Shaping a nanobody against a staphylococcal YueH-like protein

The target is a small YueH-like family protein from Staphylococcus, and the binder is a nanobody, a single antibody variable domain.

Target sequence: MIVKQLIIHHETVNVYLYKNKEKNHLLIAIPDVFWSFEISLATHINKINDELMMQLFTFNNEQDASTIASKLTGWIADNLKGDL

Starting nanobody: QLQLVESGGGLVQPGGSLRLSCAASGFTGIIIADAWVRQPHGKGLEYIATINYDNGNKYYSDSVKGRFTISRDNAKNTLYLQMNSLKPEDTAMYYCARLFKEGGINYDYKGQGTQVTVSS

Here is the predicted structure of the unmutated complex.
């Protein structure tokens, strides 16, 4: 499990990234904004980014949603995809 | 079977208006939000408006804010996009999308789209 930090609505929040190895699923949780996201890691990284963008756009402006999605996608690519 | 069917596209002059509709059927999970996305010819998808299913909060891209209005009629299971003050750069294929959870997994589903062309 990896813990990172983001700024959402001017507040620093903890971001929890968890790989369920048995199901090959990614779980992302941001408890301070009551948000979570779960998807199969078999999903191509570009599609994961698009899903994150769409989900984050439900409670962020477009620019913030895009920025947050890009940061999450980068952490996923660096730490969780492939043979991790 | 899941369906999202867009309608209401067409040819309109700059400064004109259109109203898009999207009829939804067959969804069984937990609905999170509905959205409008567009794809200009030869370009990627742009997410332009969302409406949260539970609280009705709406979000817009900067390119459409103040001109477009997303709305939803739960009785008709239909999503709308009111587009005013249309510009040539609004020319695109317009898709509705539904975000839902099923078995704990986040999904999105997109319809087949309706073409909007803004030209003199």
């Amino acid at each position: 499990m990896i813990v990172k930090q983001l700024i959402i609505h001017h507040e620093t929040v903890n971001v929890y990234l968890y790989k369920n190895k048995e199901k090959n699923h990614l779980l992302i949780a941001i408890p301070d904004v009551f948000w979570s996201f779960e998807i199969s890691l078999a999903t191509h990284i570009n599609k994961i980014n698009d899903e994150l963008m769409m989900q984050l756009f439900t409670f962020n402006n477009e620019q913030d949603a895009s920025t947050i999605a890009s940061k999450l996608t980068g952490w996923i690519a660096d730490n969780l995809k492939g043979d991790l | 079977q899941l369906q999202l069917v867009e309608s209401g596209g067409g040819l309109v002059q700059p400064g004109g208006s259109l109203r898009l509709s999207c009829a939804a059927s067959g969804f069984t999970g937990i609905i999170i939000a509905d959205a409008w996305v567009r794809q200009p010819h030869g370009k990627g998808l742009e997410y332009i408006a969302t409406i949260n299913y539970d609280n009705g909060n709406k979000y817009y891209s900067d390119s459409v804010k103040g001109r477009f209005t997303i709305s939803r009629d739960n009785a008709k299971n239909t999503l709308y996009l009111q587009m005013n003050s249309l510009k040539p750069e609004d020319t695109a294929m317009y898709y509705c999308a539904r975000l839902f959870k099923e078995g704990g997994i986040n999904y999105d589903y997109k319809g087949q789209g309706t073409q909007v062309t803004v030209s003199s």

Residues are numbered sequentially along each chain, without an antibody numbering scheme. The target's site combines a helical stretch, where nonpolar M54 and F57 lie among E51, Q55 and T58, with strand residues including H25, F37 and E38. Every structure and outcome here is a computed prediction, untested in the laboratory.

At the start, nanobody Y47, T50, Y59, L99 and D108 meet the helical stretch, while I105 and N106, in the third binding loop (CDR3), reach the strands. Each variant is compared with its parent, the best design so far.

L99F+D108N ranks lower than the starting design. In the parent, these residues sit at opposite ends of CDR3, L99 against target M54 and Q55, and D108 against target E51 and M54. Asparagine removes a negative charge near the acidic E51, which looks helpful on paper, but the variant has no reliable pose, so contacts cannot explain the drop.

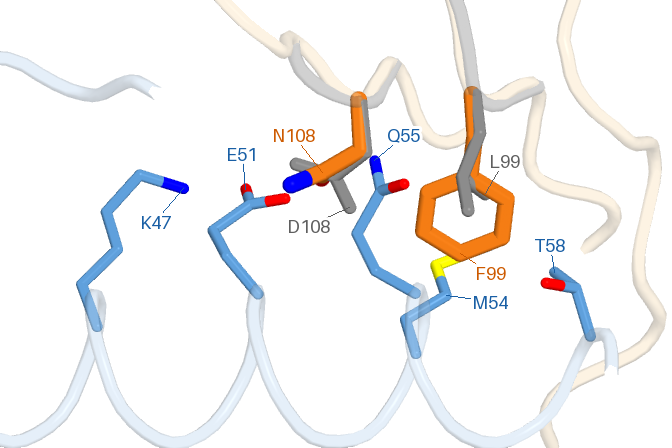
L99F+D108N is overlaid on the parent's pose near target E51, M54 and Q55, with old side chains gray, new ones orange and target residues blue. In every panel, a dashed line is a polar contact in that particular model; the description keeps to bonds found in a majority of the models.

G104L+N106E ranks far lower. Nanobody G104 only grazes target E38, but N106 hydrogen-bonds to the E38 backbone and to target Q55, and rests on F37. The variant cannot be placed with confidence. A glutamate beside E38 may be repelled, although the loss of a flexible glycine could also contribute.

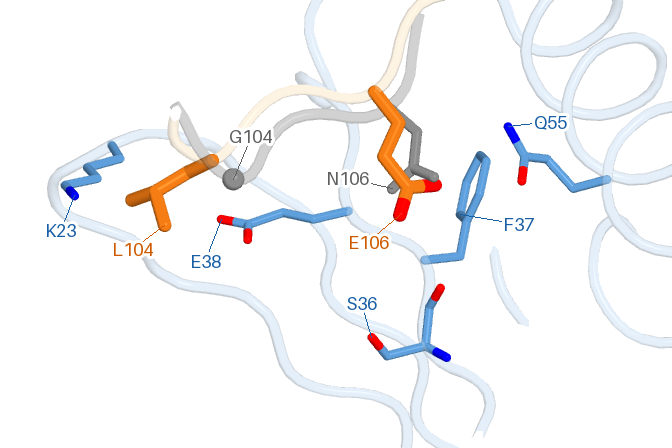
G104L+N106E is overlaid on the parent's pose beside target F37, E38 and Q55.

T50R+N106T ranks about level with the parent, which is retained. Nanobody T50 hydrogen-bonds to the backbone of target F57, and arginine extends this to T58. Meanwhile, threonine at 106 gives up the asparagine's hydrogen bonds and simply leans on target Q55. A gain at one position may offset a loss at the other.

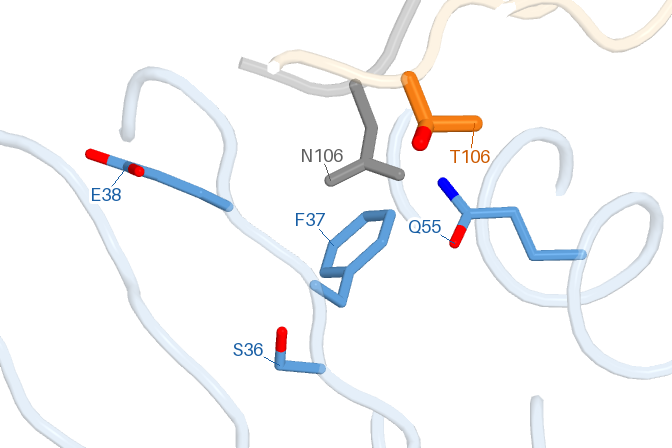
N106T is shown with target S36, F37, E38 and Q55.

With G104K, the design ranks lower. Lysine might be expected to pair with nearby target E38, yet no dependable pose emerges. Glycine permits backbone angles that other residues resist, so its value here may lie in shaping CDR3.

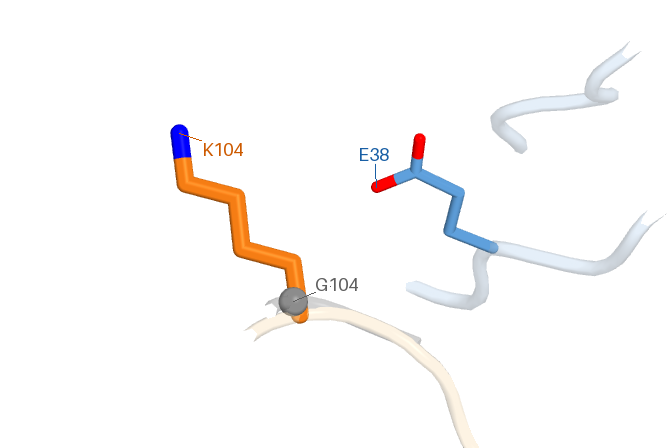
G104K is shown beside target E38.

L99F alone leaves the ranking about the same and is not kept. The ring preserves leucine's contacts with target M54 and Q55 and adds T58. CDR3 gains hydrogen bonds to target F34 and S36, but nanobody T50 loses its bond to F57, and Y59 loses part of its packing. This even trade suggests that the earlier drop involves D108N, alone or in combination.

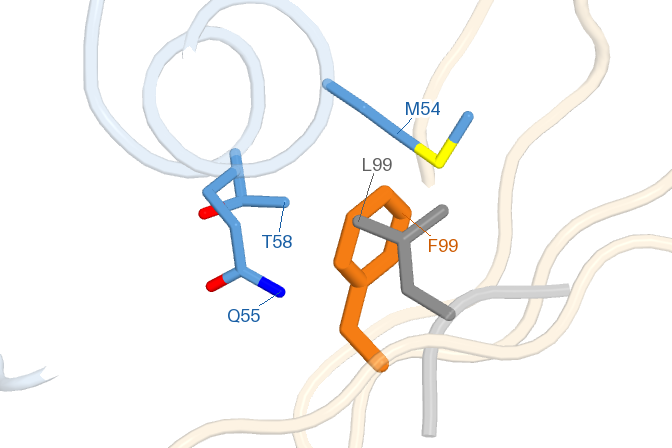
L99F is shown with target M54, Q55 and T58.

L99W ranks far lower. Leucine's fit against target M54 and Q55 gives way to an uncertain pose. Since phenylalanine is tolerated, tryptophan's double ring plausibly exceeds the room available against the helix.

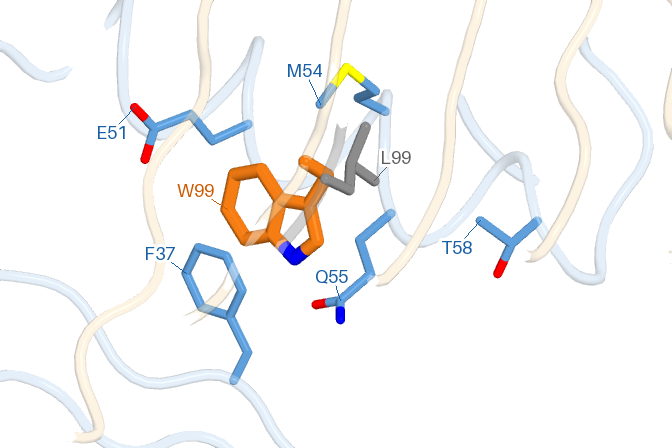
L99W is shown among target F37, M54, Q55 and T58.

The change I105R lowers the ranking. The isoleucine lies against target H25 and E38, whereas the arginine variant has no trustworthy placement. Compact nonpolar packing may matter more here than a possible charge pair with E38.

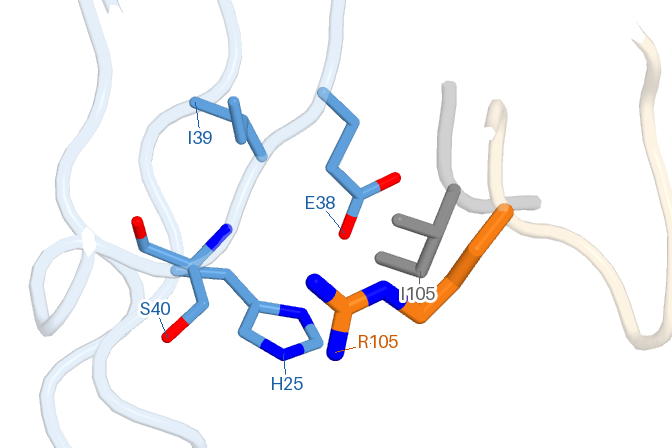
I105R is overlaid on the parent's pose near target H25, E38 and I39.

Y107S ranks higher and becomes the parent. At this CDR3 position, tyrosine and serine both make only glancing contact with target E51 and Q55, so the contacts do not explain the gain. Perhaps shedding a large, little-used ring lets the loop settle more easily.

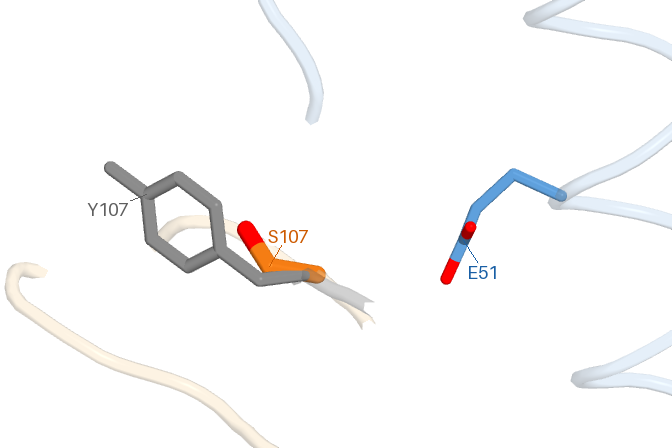
Y107S is shown beside target E51.

Against this new parent, L99Y+S107A ranks far lower. Nanobody L99 normally covers target M54 and Q55, with S107 at the fringe of the interface, but the variant's pose is unresolved. Tyrosine adds a hydroxyl to the ring tolerated earlier, which could be costly to bury, though the loss of serine's hydroxyl cannot be ruled out as a cause.

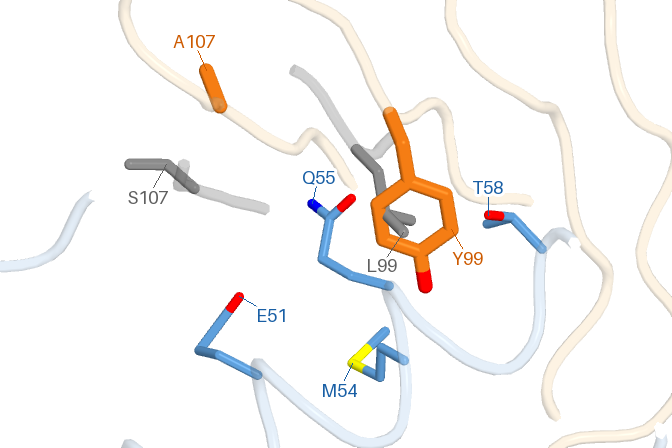
L99Y+S107A is shown with target E51, M54, Q55 and T58.

D108R ranks lower. Arginine keeps the packing against target E51 and M54 and replaces a like-charge encounter with a salt bridge to E51. These contacts do not account for the decline, though confining a long, flexible side chain may cost more than the bridge returns.

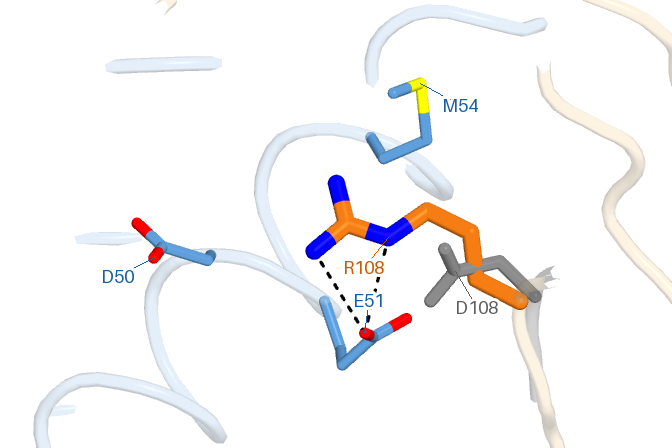
D108R is shown with target D50, E51 and M54.

G104A+D108G comes out far lower. Alanine, like glycine before it, scarcely reaches target E38. Nanobody G108 makes a backbone hydrogen bond to target E51 but no longer covers M54. Elsewhere, nanobody A33 leaves target T58, and T50 and N106 lose their hydrogen bonds to target F57 and Q55. Moving a glycine within CDR3 may disturb the whole loop, and either change could be responsible.

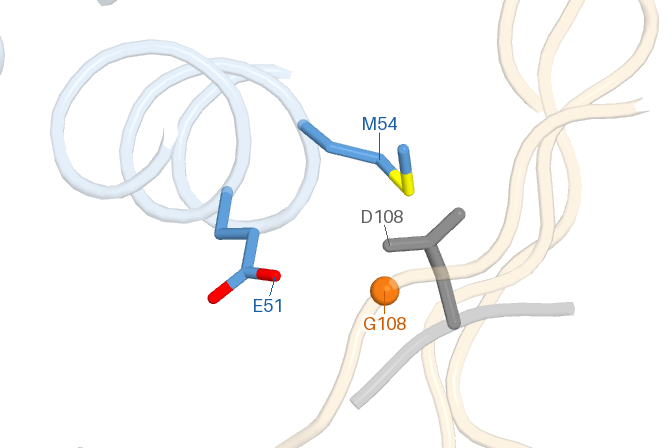
D108G is shown with target E51 and M54.

L99T+I105S ranks far lower. In the parent, L99 rests on target M54 and Q55, and I105 on target H25, E38 and I39. With smaller, polar residues at both positions, no convincing pose appears, possibly because CDR3 loses nonpolar support on both parts of the site.

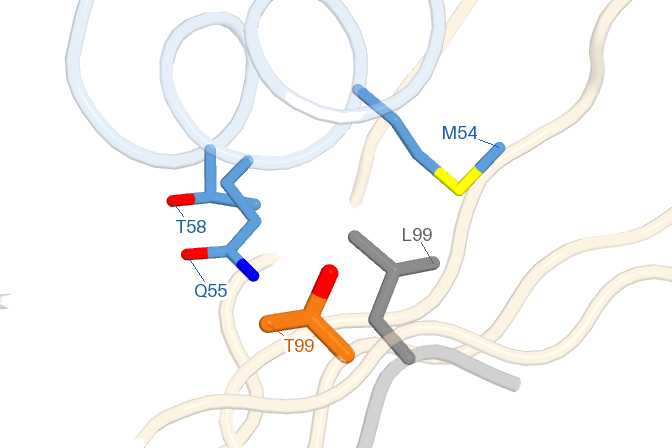
L99T is shown with target M54, Q55 and T58.

For I32L+T50N, the ranking is far lower. Nanobody I32, in the first binding loop, just brushes target Q55, while T50 both packs and hydrogen-bonds at target F57. Each change removes branching next to the backbone, which may alter local shape, but the pose is too uncertain to say.

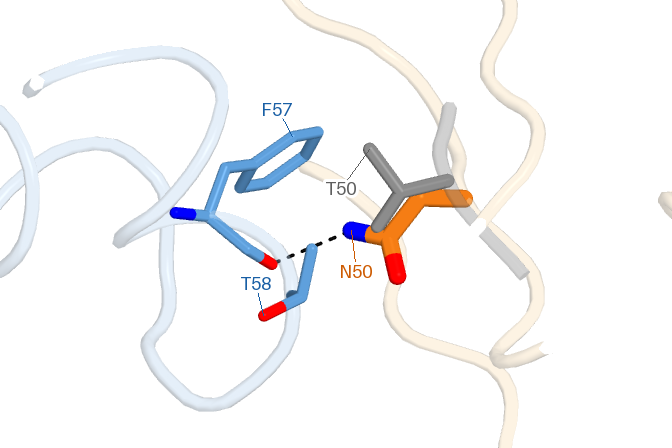
T50N is shown beside target F57 and T58.

N106R ranks far lower. The parent's asparagine links the target's strand and helix through E38 and Q55, and arginine yields no reliable complex. Together with the glutamate and threonine variants, this suggests that a short polar residue fits better than a long charged one.

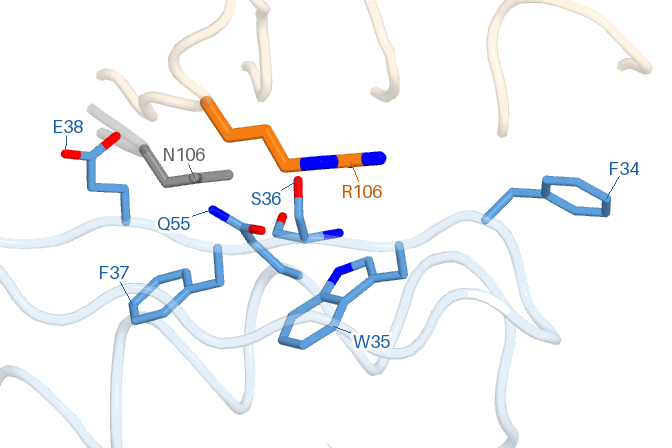
N106R is shown with target S36, F37, E38 and Q55.

D108Y places lower than the parent. Tyrosine extends the packing from target E51 and M54 to D50, and its backbone hydrogen-bonds to E51. However, nanobody A33 loses target T58, and nanobody D62 and N106 lose hydrogen bonds to target E62 and Q55. Local bulk seems to come at the expense of the wider fit.

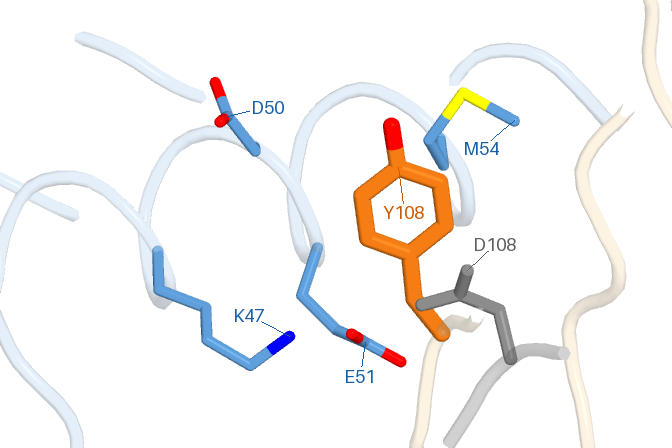
D108Y is shown with target K47, D50, E51 and M54.

I32M+D108K ranks far lower. The parent's light touch on target Q55 and its packing against E51 and M54 disappear, and neither new residue holds a consistent contact. The changes cannot be separated, but a positive charge at 108 again brings no evident benefit.

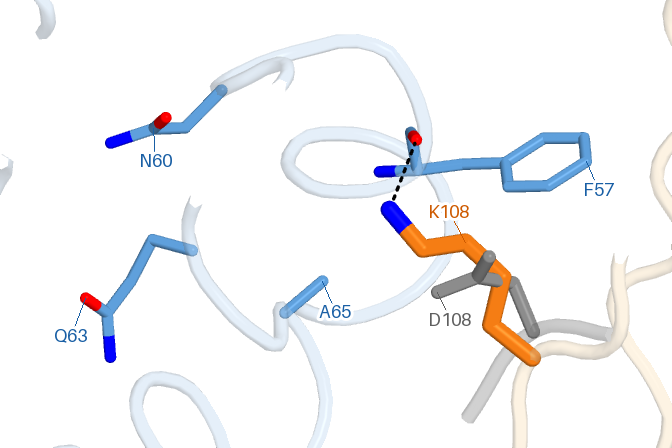
D108K is shown with the parent overlaid on the variant's pose, near target F57, N60, Q63 and A65.

A33G+D108S ranks higher, and both changes join Y107S in the parent. Nanobody S108 hydrogen-bonds to target E51 through both backbone and side chain and still touches M54, while G33 gives up most of alanine's contact with target T58. Nanobody N52 gains a hydrogen bond to the T58 backbone, the S107 backbone gains one to target Q55, and nanobody E46 no longer sits near the like-charged target E62. Serine plausibly relieves repulsion without adding bulk, and glycine may make room, but the credit belongs to the pair.

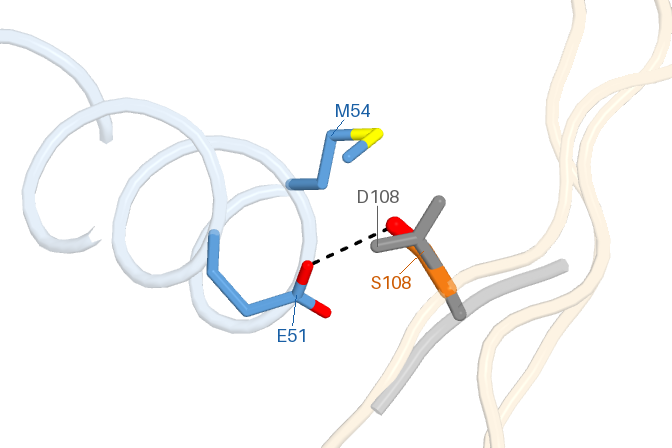
D108S is shown with target E51 and M54.

On this parent, I105R ranks far lower. Isoleucine contacts target H25, E38 and I39, whereas arginine keeps only H25 and forms no salt bridge with E38. Nanobody S107 also loses its bond to target Q55. This supports the earlier inference that the position favors compact nonpolar packing.

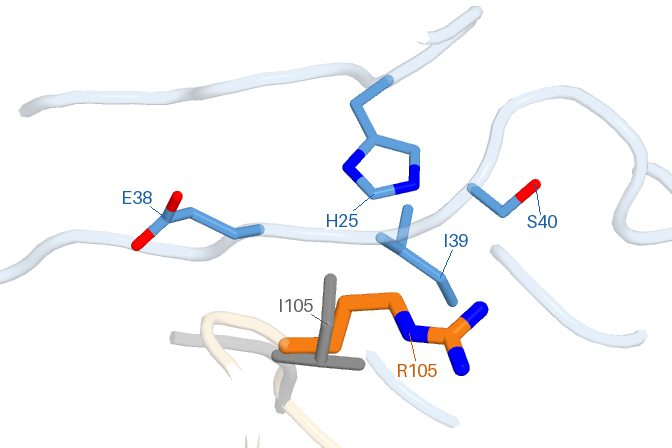
I105R is shown with target H25, E38, I39 and S40.

The best design overall is A33G+Y107S+D108S. It ranks far higher than the start, and its interface is predicted with moderate confidence.

Final nanobody: QLQLVESGGGLVQPGGSLRLSCAASGFTGIIIGDAWVRQPHGKGLEYIATINYDNGNKYYSDSVKGRFTISRDNAKNTLYLQMNSLKPEDTAMYYCARLFKEGGINSSYKGQGTQVTVSS

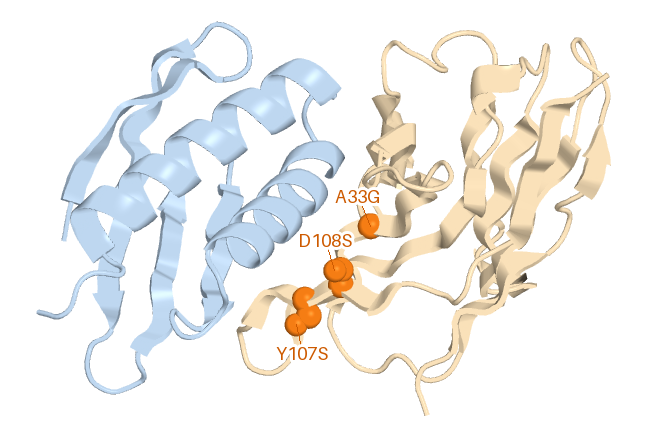
The final complex has the target in pale blue, the nanobody in pale orange and the changed side chains as orange spheres.

For this target, the predictions favor a binder that holds both helix and strands. On the helix, nanobody Y47 and Y59 supply aromatic packing around target F57, while T50 and N52 hydrogen-bond to the backbone. Position 99 suits leucine or phenylalanine against target M54. Toward the strands, the favored CDR3 has a flexible glycine at 104, a nonpolar isoleucine at 105 and a short polar residue at 106, where asparagine bonds to target E38 and Q55. Small serines are favored at 107 and 108, the latter together with glycine at 33.

The predictions disfavor tryptophan at 99, bulky residues at 108, and lysine or arginine placed in CDR3 merely to face target E38 or E51. Although the site carries acidic residues, fit and neutral hydrogen bonds appear to count for more than opposite charge.